# Minibinder design against a tail assembly chaperone

The target is a tail assembly chaperone from unclassified Caudoviricetes.

Target sequence: MAFNVINMKHREAPDVWLHIKDENNEPMYADDKKKKPVRIKFKSIHGDVFRKAFLKMQVRLSRLKEGKQKEYEELAKEESELDFEKVEQDIMNVFMQSEDLAIDFITEMAIDWEGFFDENGKPLEFEPDILHYAVSQIENYHLKNQIREAFKDAEAFTIA

Starting binder sequence: MDEVNDKFLDRFISSVRRKTEGLSPRKQLERVVKLFEKVHIFLFFSWWYDDDELEEEFDEMLKQ

Folding the sequences together gives this model.
Amino acid sequence: MAFNVINMKHREAPDVWLHIKDENNEPMYADDKKKKPVRIKFKSIHGDVFRKAFLKMQVRLSRLKEGKQKEYEELAKEESELDFEKVEQDIMNVFMQSEDLAIDFITEMAIDWEGFFDENGKPLEFEPDILHYAVSQIENYHLKNQIREAFKDAEAFTIA
Amino acid sequence: MDEVNDKFLDRFISSVRRKTEGLSPRKQLERVVKLFEKVHIFLFFSWWYDDDELEEEFDEMLKQ
């Protein structure tokens, strides 16, 4: 049987799991017997959904940068005095806003989770807005960072 | 993200202080415009590179 070129062109990347790790870089479980992993399901980093979402994030980041450039171009025309404290604050604000864009991207790619529970101990149903809130909290920076780092390294994921 | 950003924020500021020294107000602010292009490139690279690779790209980027 000859190879079908059309089938090669339509290969779909499977959804993938990220097993969430604690501060000691150990895989987390919801139970003492280690039968219920804490994990988040994502669209594959090798698929068109990832590529399009990543490009959308990059366009938004570029526009954020362009807004600051326009502001400083106007200050230059006015021959304003350079204020290094303002520049530092503006860079920090760009970093913080880029963080928000990254969180939007992460939650756009997320499609399910396991091992998360509500305050009553019931399994928490996956909602993108709940993940968005969770990774936005400074006390959860470890969760956010490991998701971001996983998108740099496909070996962090397993096929669903 | 905060930890990576804090690591490089002071270096961006040090670079712009050095590169604006002695320039007119207009030229100083034009250098800040270029700085934000470099901030953008850094943030883009932070998605693709580990810390060691990012350090190398950062050094090359700041030479301009």

All structures and effects described here are predictions from a structural model, plausible but untested by experiment.

## 1. M1Y, W47D and W48H

In the binder's second helix, Trp47 sits among the target's Phe54, Met57, Ala102, Phe105, Arg148 and Phe151, and Trp48 leans on Phe54. The binder's terminal Met1 only grazes target Phe95 and Asn145. With M1Y, W47D and W48H, the modelled interface deteriorates severely, so the starting sequence remains the working design. No reliable binding arrangement emerges. Placing aspartate in a largely hydrophobic pocket is a likely cause, although the edits cannot be separated.

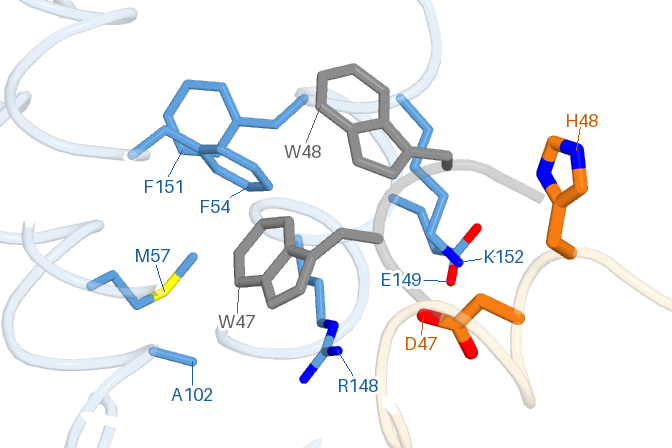
W47D and W48H overlaid on the earlier pose near target Phe54, Met57 and Phe151, with old side chains gray, new ones orange and target residues blue. Here and below, any dashes link polar atoms that lie close in one sampled model; the discussion ignores those that don't recur across predictions.

## 2. E37D, S46T and Y49K

On the second helix, Glu37 forms a salt bridge with target Lys65 and a hydrogen bond with Gln69, while Ser46 hydrogen-bonds to target Arg148. Binder Ser46 and loop residue Tyr49 also make backbone hydrogen bonds with target Lys152. Predicted binding is much weaker after E37D, S46T and Y49K. Asp37 and Lys49 preserve their predecessors' interactions, but Thr46 loses its hydrogen bonds. This makes the branched threonine a suspect, though it is not tested alone.

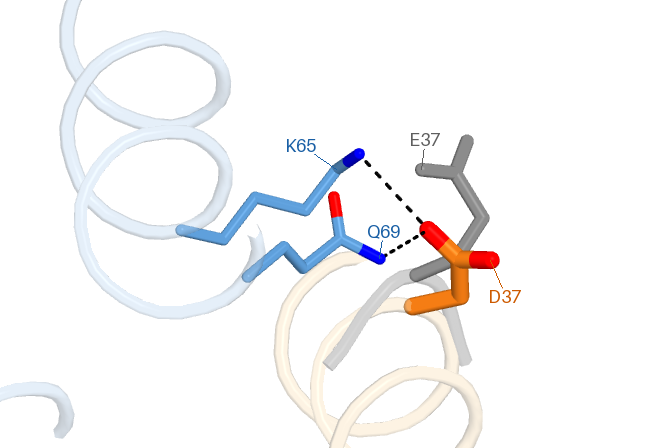
E37D beside target Lys65 and Gln69.

## 3. N5E, F42L and L43I

Asn5 in the first helix and Phe42 and Leu43 in the second surround target Phe95, with Leu43 also reaching target Leu61 and Ser98. Together, N5E, F42L and L43I are predicted to destabilize the complex greatly. Leu42 makes no lasting contact, and Ile43 retains only Phe95. Glu5 gains a salt bridge to target Arg148 but lies near the like-charged Glu99. Lost packing and repulsion may outweigh the new bridge.

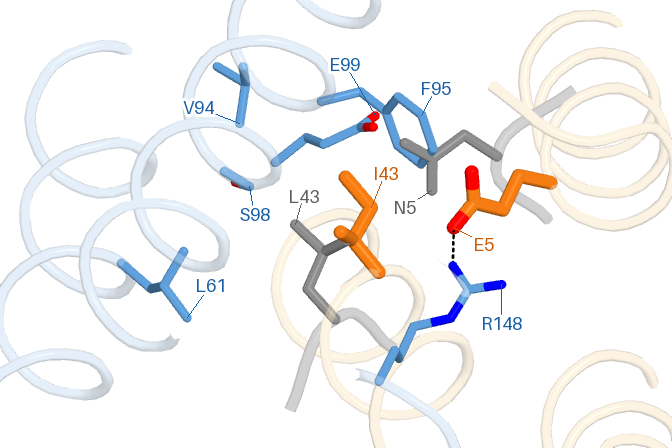
L43I and N5E with target Leu61, Phe95, Glu99 and Arg148.

## 4. R17G, F36R and L43F

Phe36, midway along the second helix, nestles among target Lys68, Tyr72, Asp90, Ile91 and Val94. Binder Arg17 rests on target Phe84, and Leu43 on target Leu61, Phe95 and Ser98. Predicted affinity decreases sharply with R17G, F36R and L43F, and the binder's placement becomes uncertain. Glycine may loosen the first helix, arginine brings charge to a partly hydrophobic site, and phenylalanine may crowd position 43.

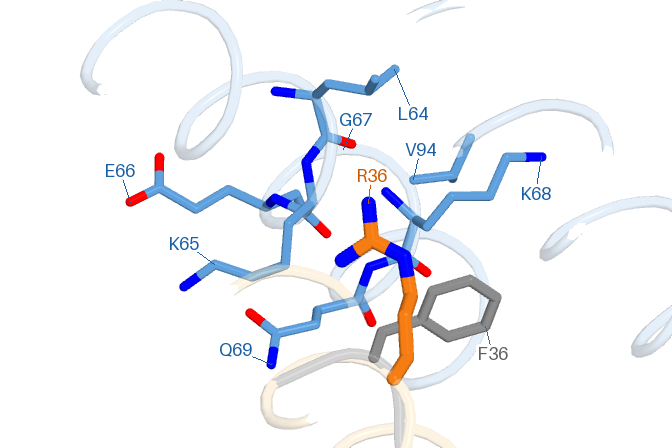
F36R superimposed on the earlier pose, near target Lys65, Lys68 and Val94.

## 5. R26P

Near the start of the second helix, Arg26 touches target Ala76 and forms a salt bridge with Glu79. R26P is expected to reduce affinity. Proline only brushes Ala76, and the binder's neighbouring Pro25 loses contact with Glu79. Removal of the salt bridge probably accounts for the decline.

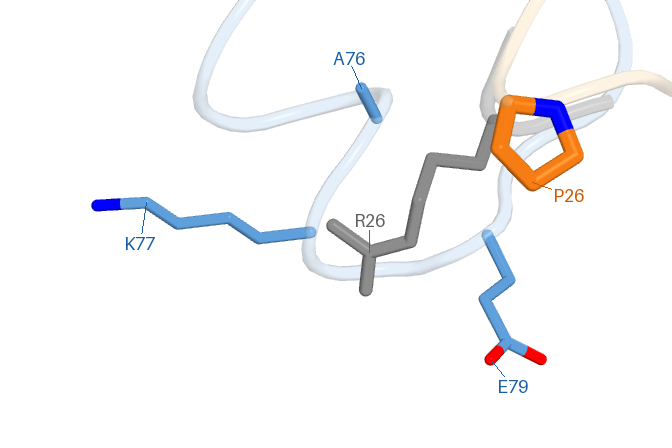
R26P alongside target Ala76, Lys77 and Glu79.

## 6. Q28E

Q28E puts a negative charge on a second-helix residue that lies against target Leu82. Predicted binding is weaker. Glu28 still touches Leu82, so the contacts offer no explanation, though a carboxylate may be less comfortable than an amide beside leucine.

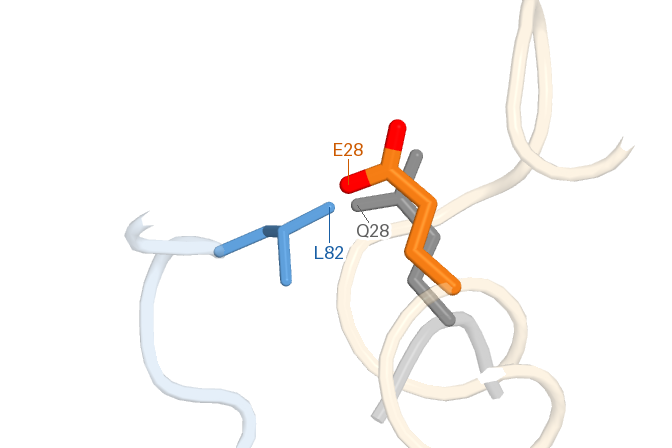
Q28E next to target Leu82.

## 7. F44I

F44I replaces a second-helix aromatic ring, which rests against target Gln58, with a smaller aliphatic side chain. The modelled interface improves, and F44I joins the working design. Ile44 has no persistent partner on the target, and binder Leu43 loses its contact with target Leu61. These changes do not explain the gain, but they suggest that the ring is dispensable.

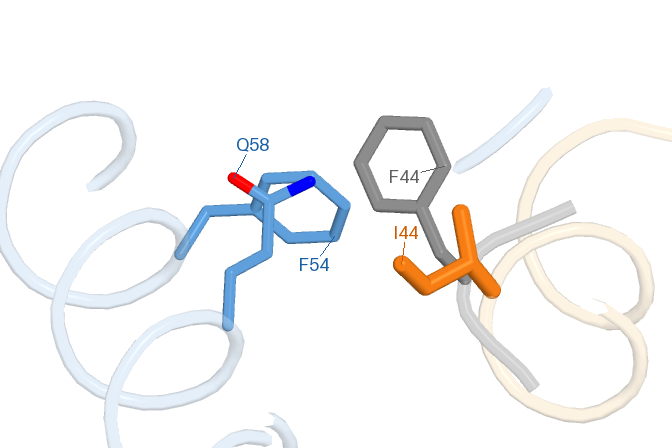
F44I with target Phe54 and Gln58.

## 8. D2N, H40E and L43S

In the second helix, His40 lies against target Leu61, Ser62 and Lys65, and Leu43 against target Phe95 and Ser98. Asp2, near the binder's terminus, has no regular partner. The combination of D2N, H40E and L43S is expected to reduce affinity drastically. The model cannot place this variant reliably, perhaps because glutamate and the small, polar serine fail to replace the original packing.

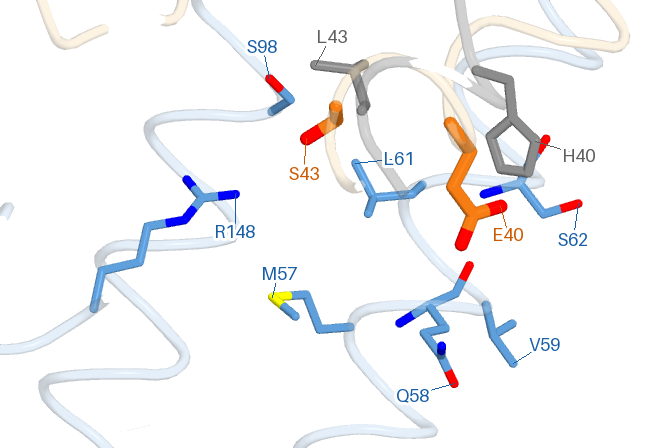
L43S and H40E laid onto the earlier pose, near target Leu61, Ser62 and Ser98.

## 9. I13L

I13L shifts the branch point of a first-helix side chain that meets target Val87 and Glu88. Predicted affinity is essentially unchanged, and the working design keeps Ile13. Leucine reaches the same partners, suggesting that either shape fits. Binder Asp10 is no longer close to the like-charged Glu88, with no evident net benefit.

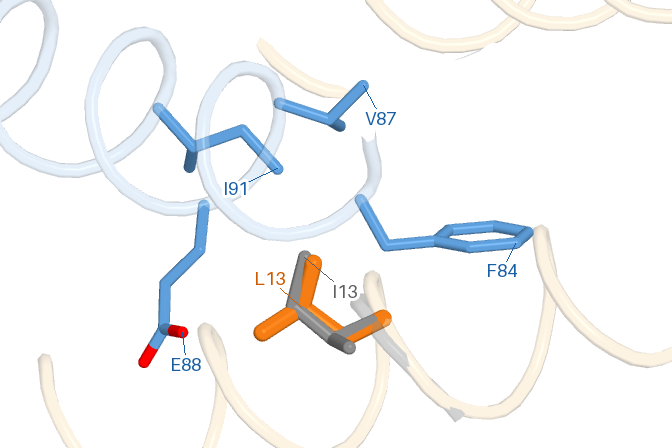
I13L among target Phe84, Val87, Glu88 and Ile91.

## 10. H40A

H40A removes the ring that contacts target Leu61, Ser62 and Lys65. The modelled interface deteriorates markedly. Alanine reaches only Lys65. Elsewhere, binder Phe12 shifts from target Phe95 to Ile91, and binder Leu35 and Phe42 lose their contacts, while Ile44 picks up target Gln58 and Leu61. The histidine's bulk appears to help seat the binder as a whole.

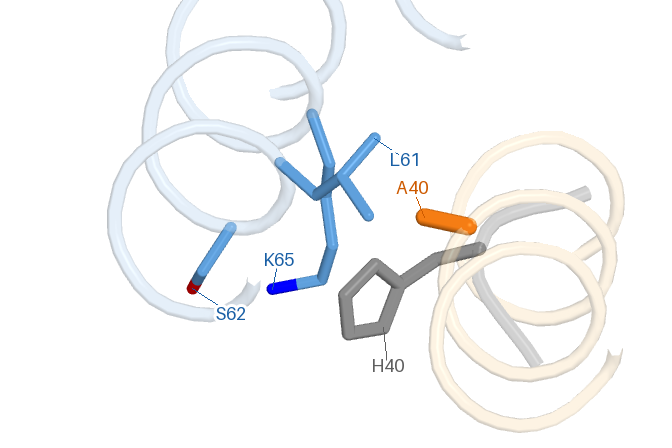
H40A facing target Leu61, Ser62 and Lys65.

## 11. V16I, E37Q and W48K

Val16 in the first helix touches target Phe84, and binder Glu37 bonds with target Lys65 and Gln69. Binder Trp48 now only skims target Phe54, Gln58 and Lys152. With V16I, E37Q and W48K, predicted affinity increases, and all three edits enter the working design.

Ile16 stays on Phe84, Gln37 trades the salt bridge for a hydrogen bond to Lys65 and releases Gln69, and Lys48 just grazes Lys152. Isoleucine may fill its space better, and lysine may suit a little-used position better than tryptophan, but no single edit can be credited.

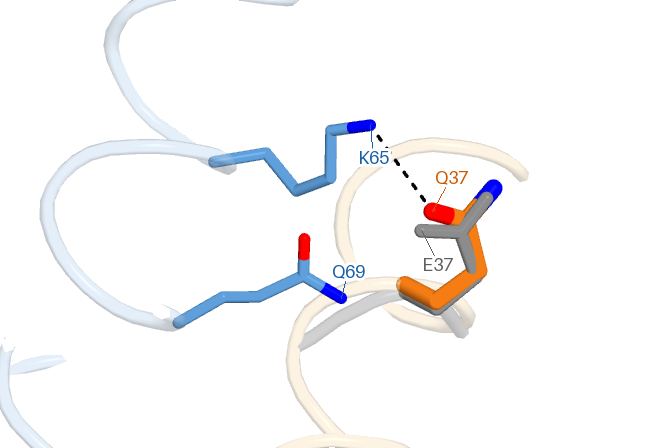
E37Q beside target Lys65 and Gln69.

## 12. M1L

In the working design, the terminal Met1 now lies on target Met92 and Phe95. M1L leaves predicted binding about as strong as before and is not carried forward. Leucine gives up those contacts and only brushes target Ile138, which suggests that packing at this terminus contributes little.

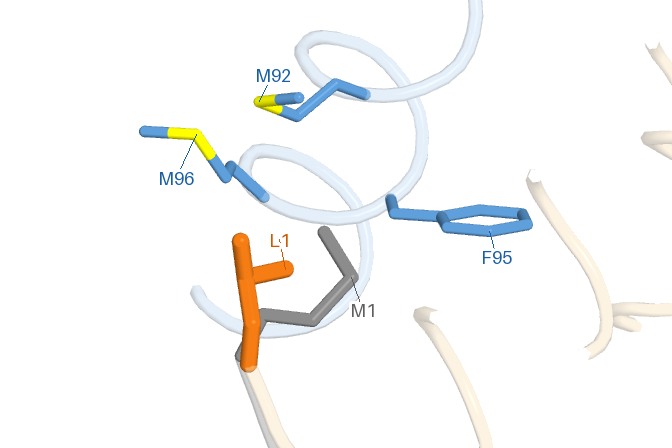
M1L with target Met92, Phe95 and Met96.

## 13. M1D, L9E and F36V

Binder Met1 touches target Met92 and Phe95, and first-helix Leu9 meets target Glu88, Ile91 and Met92. Binder Phe36 fills the site around target Tyr72, Ile91 and Val94. M1D, L9E and F36V are predicted to destabilize the complex substantially. Asp1 disengages, Glu9 lies against the nonpolar Met92 and Phe95, and Val36 makes only glancing contacts. Both an underfilled site and a charge on a hydrophobic surface could contribute.

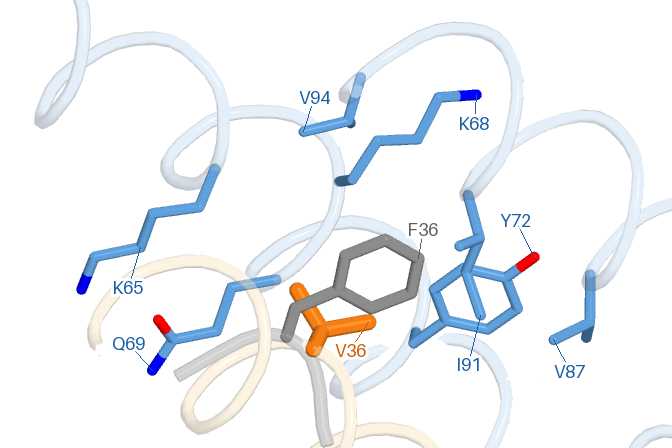
F36V with target Lys68, Tyr72, Ile91 and Val94.

## 14. W47F

W47F shrinks the aromatic side chain held by target Phe54, Met57, Ala102, Phe105 and Arg148. Predicted affinity decreases. Phe47 keeps most of these partners and adds target Leu61, but no longer reaches Phe105. Farther away, binder Met1 and Ile13 lose target Met92 and Val87, respectively. The larger indole probably fills the pocket more completely.

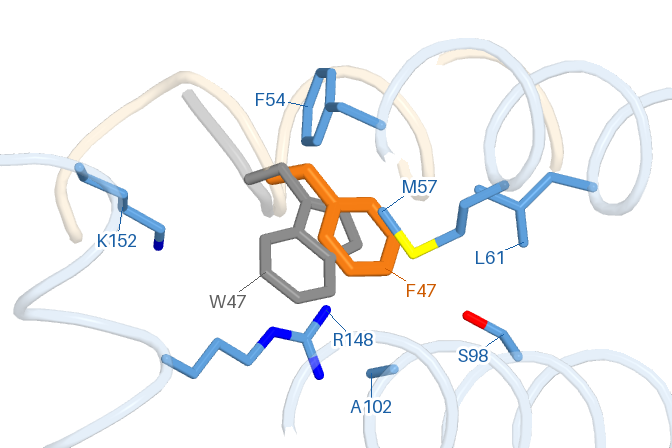
W47F among target Phe54, Met57, Leu61, Ala102 and Arg148.

## 15. L43R

L43R introduces a long, charged side chain where leucine meets target Phe95 and Ser98. Predicted binding is far weaker, and no dependable arrangement of the complex is found. This edit is enough on its own, suggesting that the site cannot accommodate arginine's charge, its length or both.

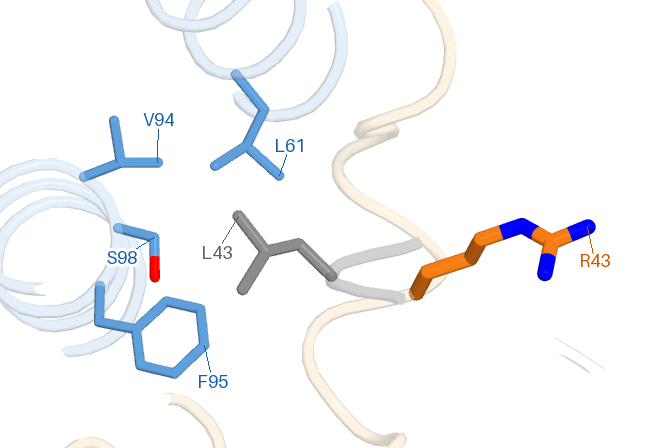
L43R overlaid on the earlier pose, with target Leu61, Val94, Phe95 and Ser98.

## 16. L9K, F42Y and L43N

Binder Leu9 covers target Glu88, Ile91 and Met92, while binder Phe42 and Leu43 flank target Phe95. L9K, F42Y and L43N make all three positions more polar. The modelled interface deteriorates greatly, leaving the binder without a well-defined position. A poorer match to this mostly hydrophobic face is the likely reason, though each edit's share is unknown.

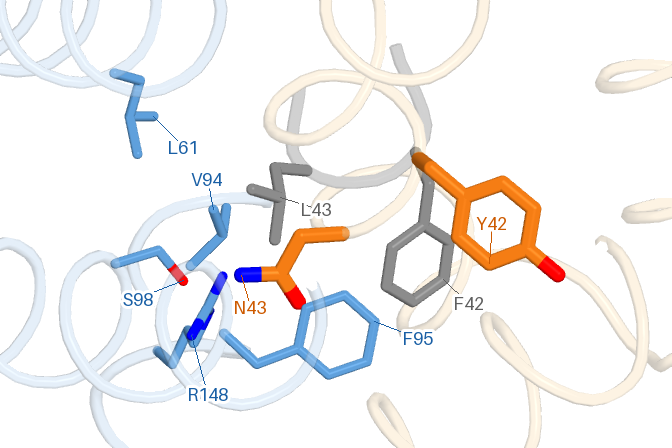
L43N and F42Y superimposed on the earlier pose, near target Val94, Phe95 and Ser98.

## 17. V32Y, Q37I and W47E

Along the second helix, Val32 touches target Tyr72 and Val87, Gln37 hydrogen-bonds to target Lys65, and Trp47 occupies the pocket at target Phe54. A steep decrease in predicted affinity follows V32Y, Q37I and W47E. The binder's placement is too uncertain to assign contacts. As in variant 1, an acid in the tryptophan pocket is a plausible cause, though tyrosine's bulk and isoleucine's inability to bond with Lys65 may add to it.

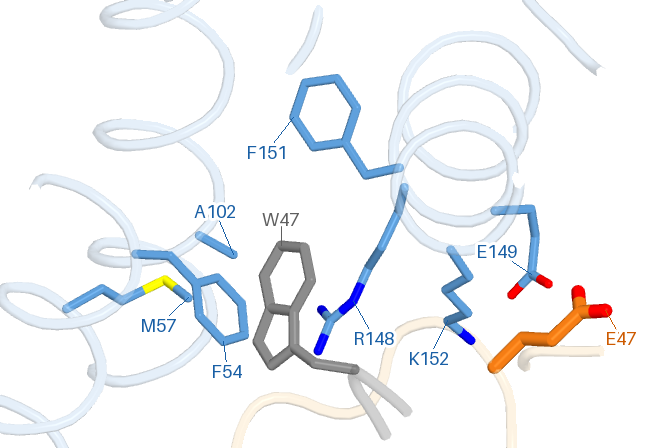
W47E laid onto the earlier pose, among target Phe54, Met57, Ala102 and Arg148.

## 18. F36S, W47E and D50Y

Binder Phe36 and Trp47 fill their sites at target Tyr72 and Phe54, respectively, while loop residue Asp50 lightly touches target Glu149 and Lys152. F36S, W47E and D50Y are expected to reduce affinity severely, and the working design stays as it is. The model settles on no trustworthy complex, probably because both aromatic side chains give way to polar ones. The effect of Tyr50 cannot be separated.

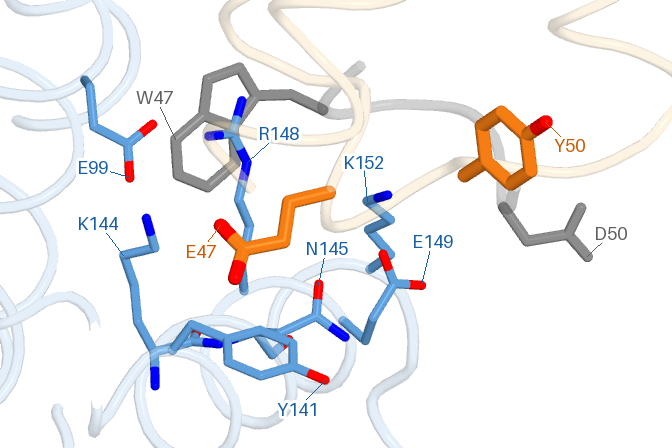
W47E and D50Y overlaid on the earlier pose, near target Asn145, Arg148, Glu149 and Lys152.

## The final design

Variant 11 is the best design overall. It carries V16I, E37Q, F44I and W48K, and its predicted binding is stronger than that of the starting design.

Final binder sequence: MDEVNDKFLDRFISSIRRKTEGLSPRKQLERVVKLFQKVHIFLIFSWKYDDDELEEEFDEMLKQ

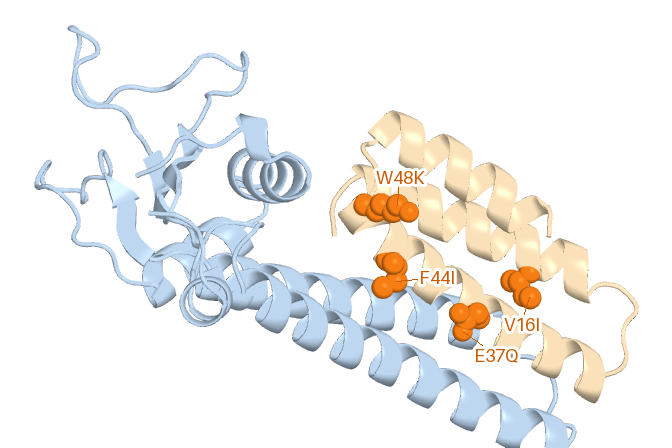
The whole final complex, with the target pale blue, the binder pale orange and the side chains that differ from the start as orange spheres.

## What the target wants from a binder

The predictions favor a long, mostly hydrophobic helical face built around binder positions 36, 40, 43 and 47. Single edits support tryptophan over phenylalanine at 47, in the pocket of target Phe54, Met57 and Phe105. They also support histidine over alanine at 40, and leucine over arginine at 43. Every variant that replaces Leu43 or Phe36 has much weaker predicted binding, although the case for an aromatic ring at 36 rests on combined edits.

Around this core, the modelled interface uses binder Leu9, Phe12, Val39 and Phe42 to cover the patch at target Ile91 and Phe95. Binder Leu29, never varied, nestles against target Tyr72, Leu75 and Leu82. Among polar residues, the predictions favor Arg26 opposite target Glu79, neutral glutamine at 28 and, less certainly, Ser46 bonded to target Arg148 and Lys152.

There is more freedom elsewhere on the binder. Positions 1 and 13 accept leucine, position 44 does better with isoleucine than phenylalanine, and the best design needs neither a salt bridge at 37 nor a ring at 48. The predictions argue against shrinking the core side chains or putting charged or small polar residues on the hydrophobic face.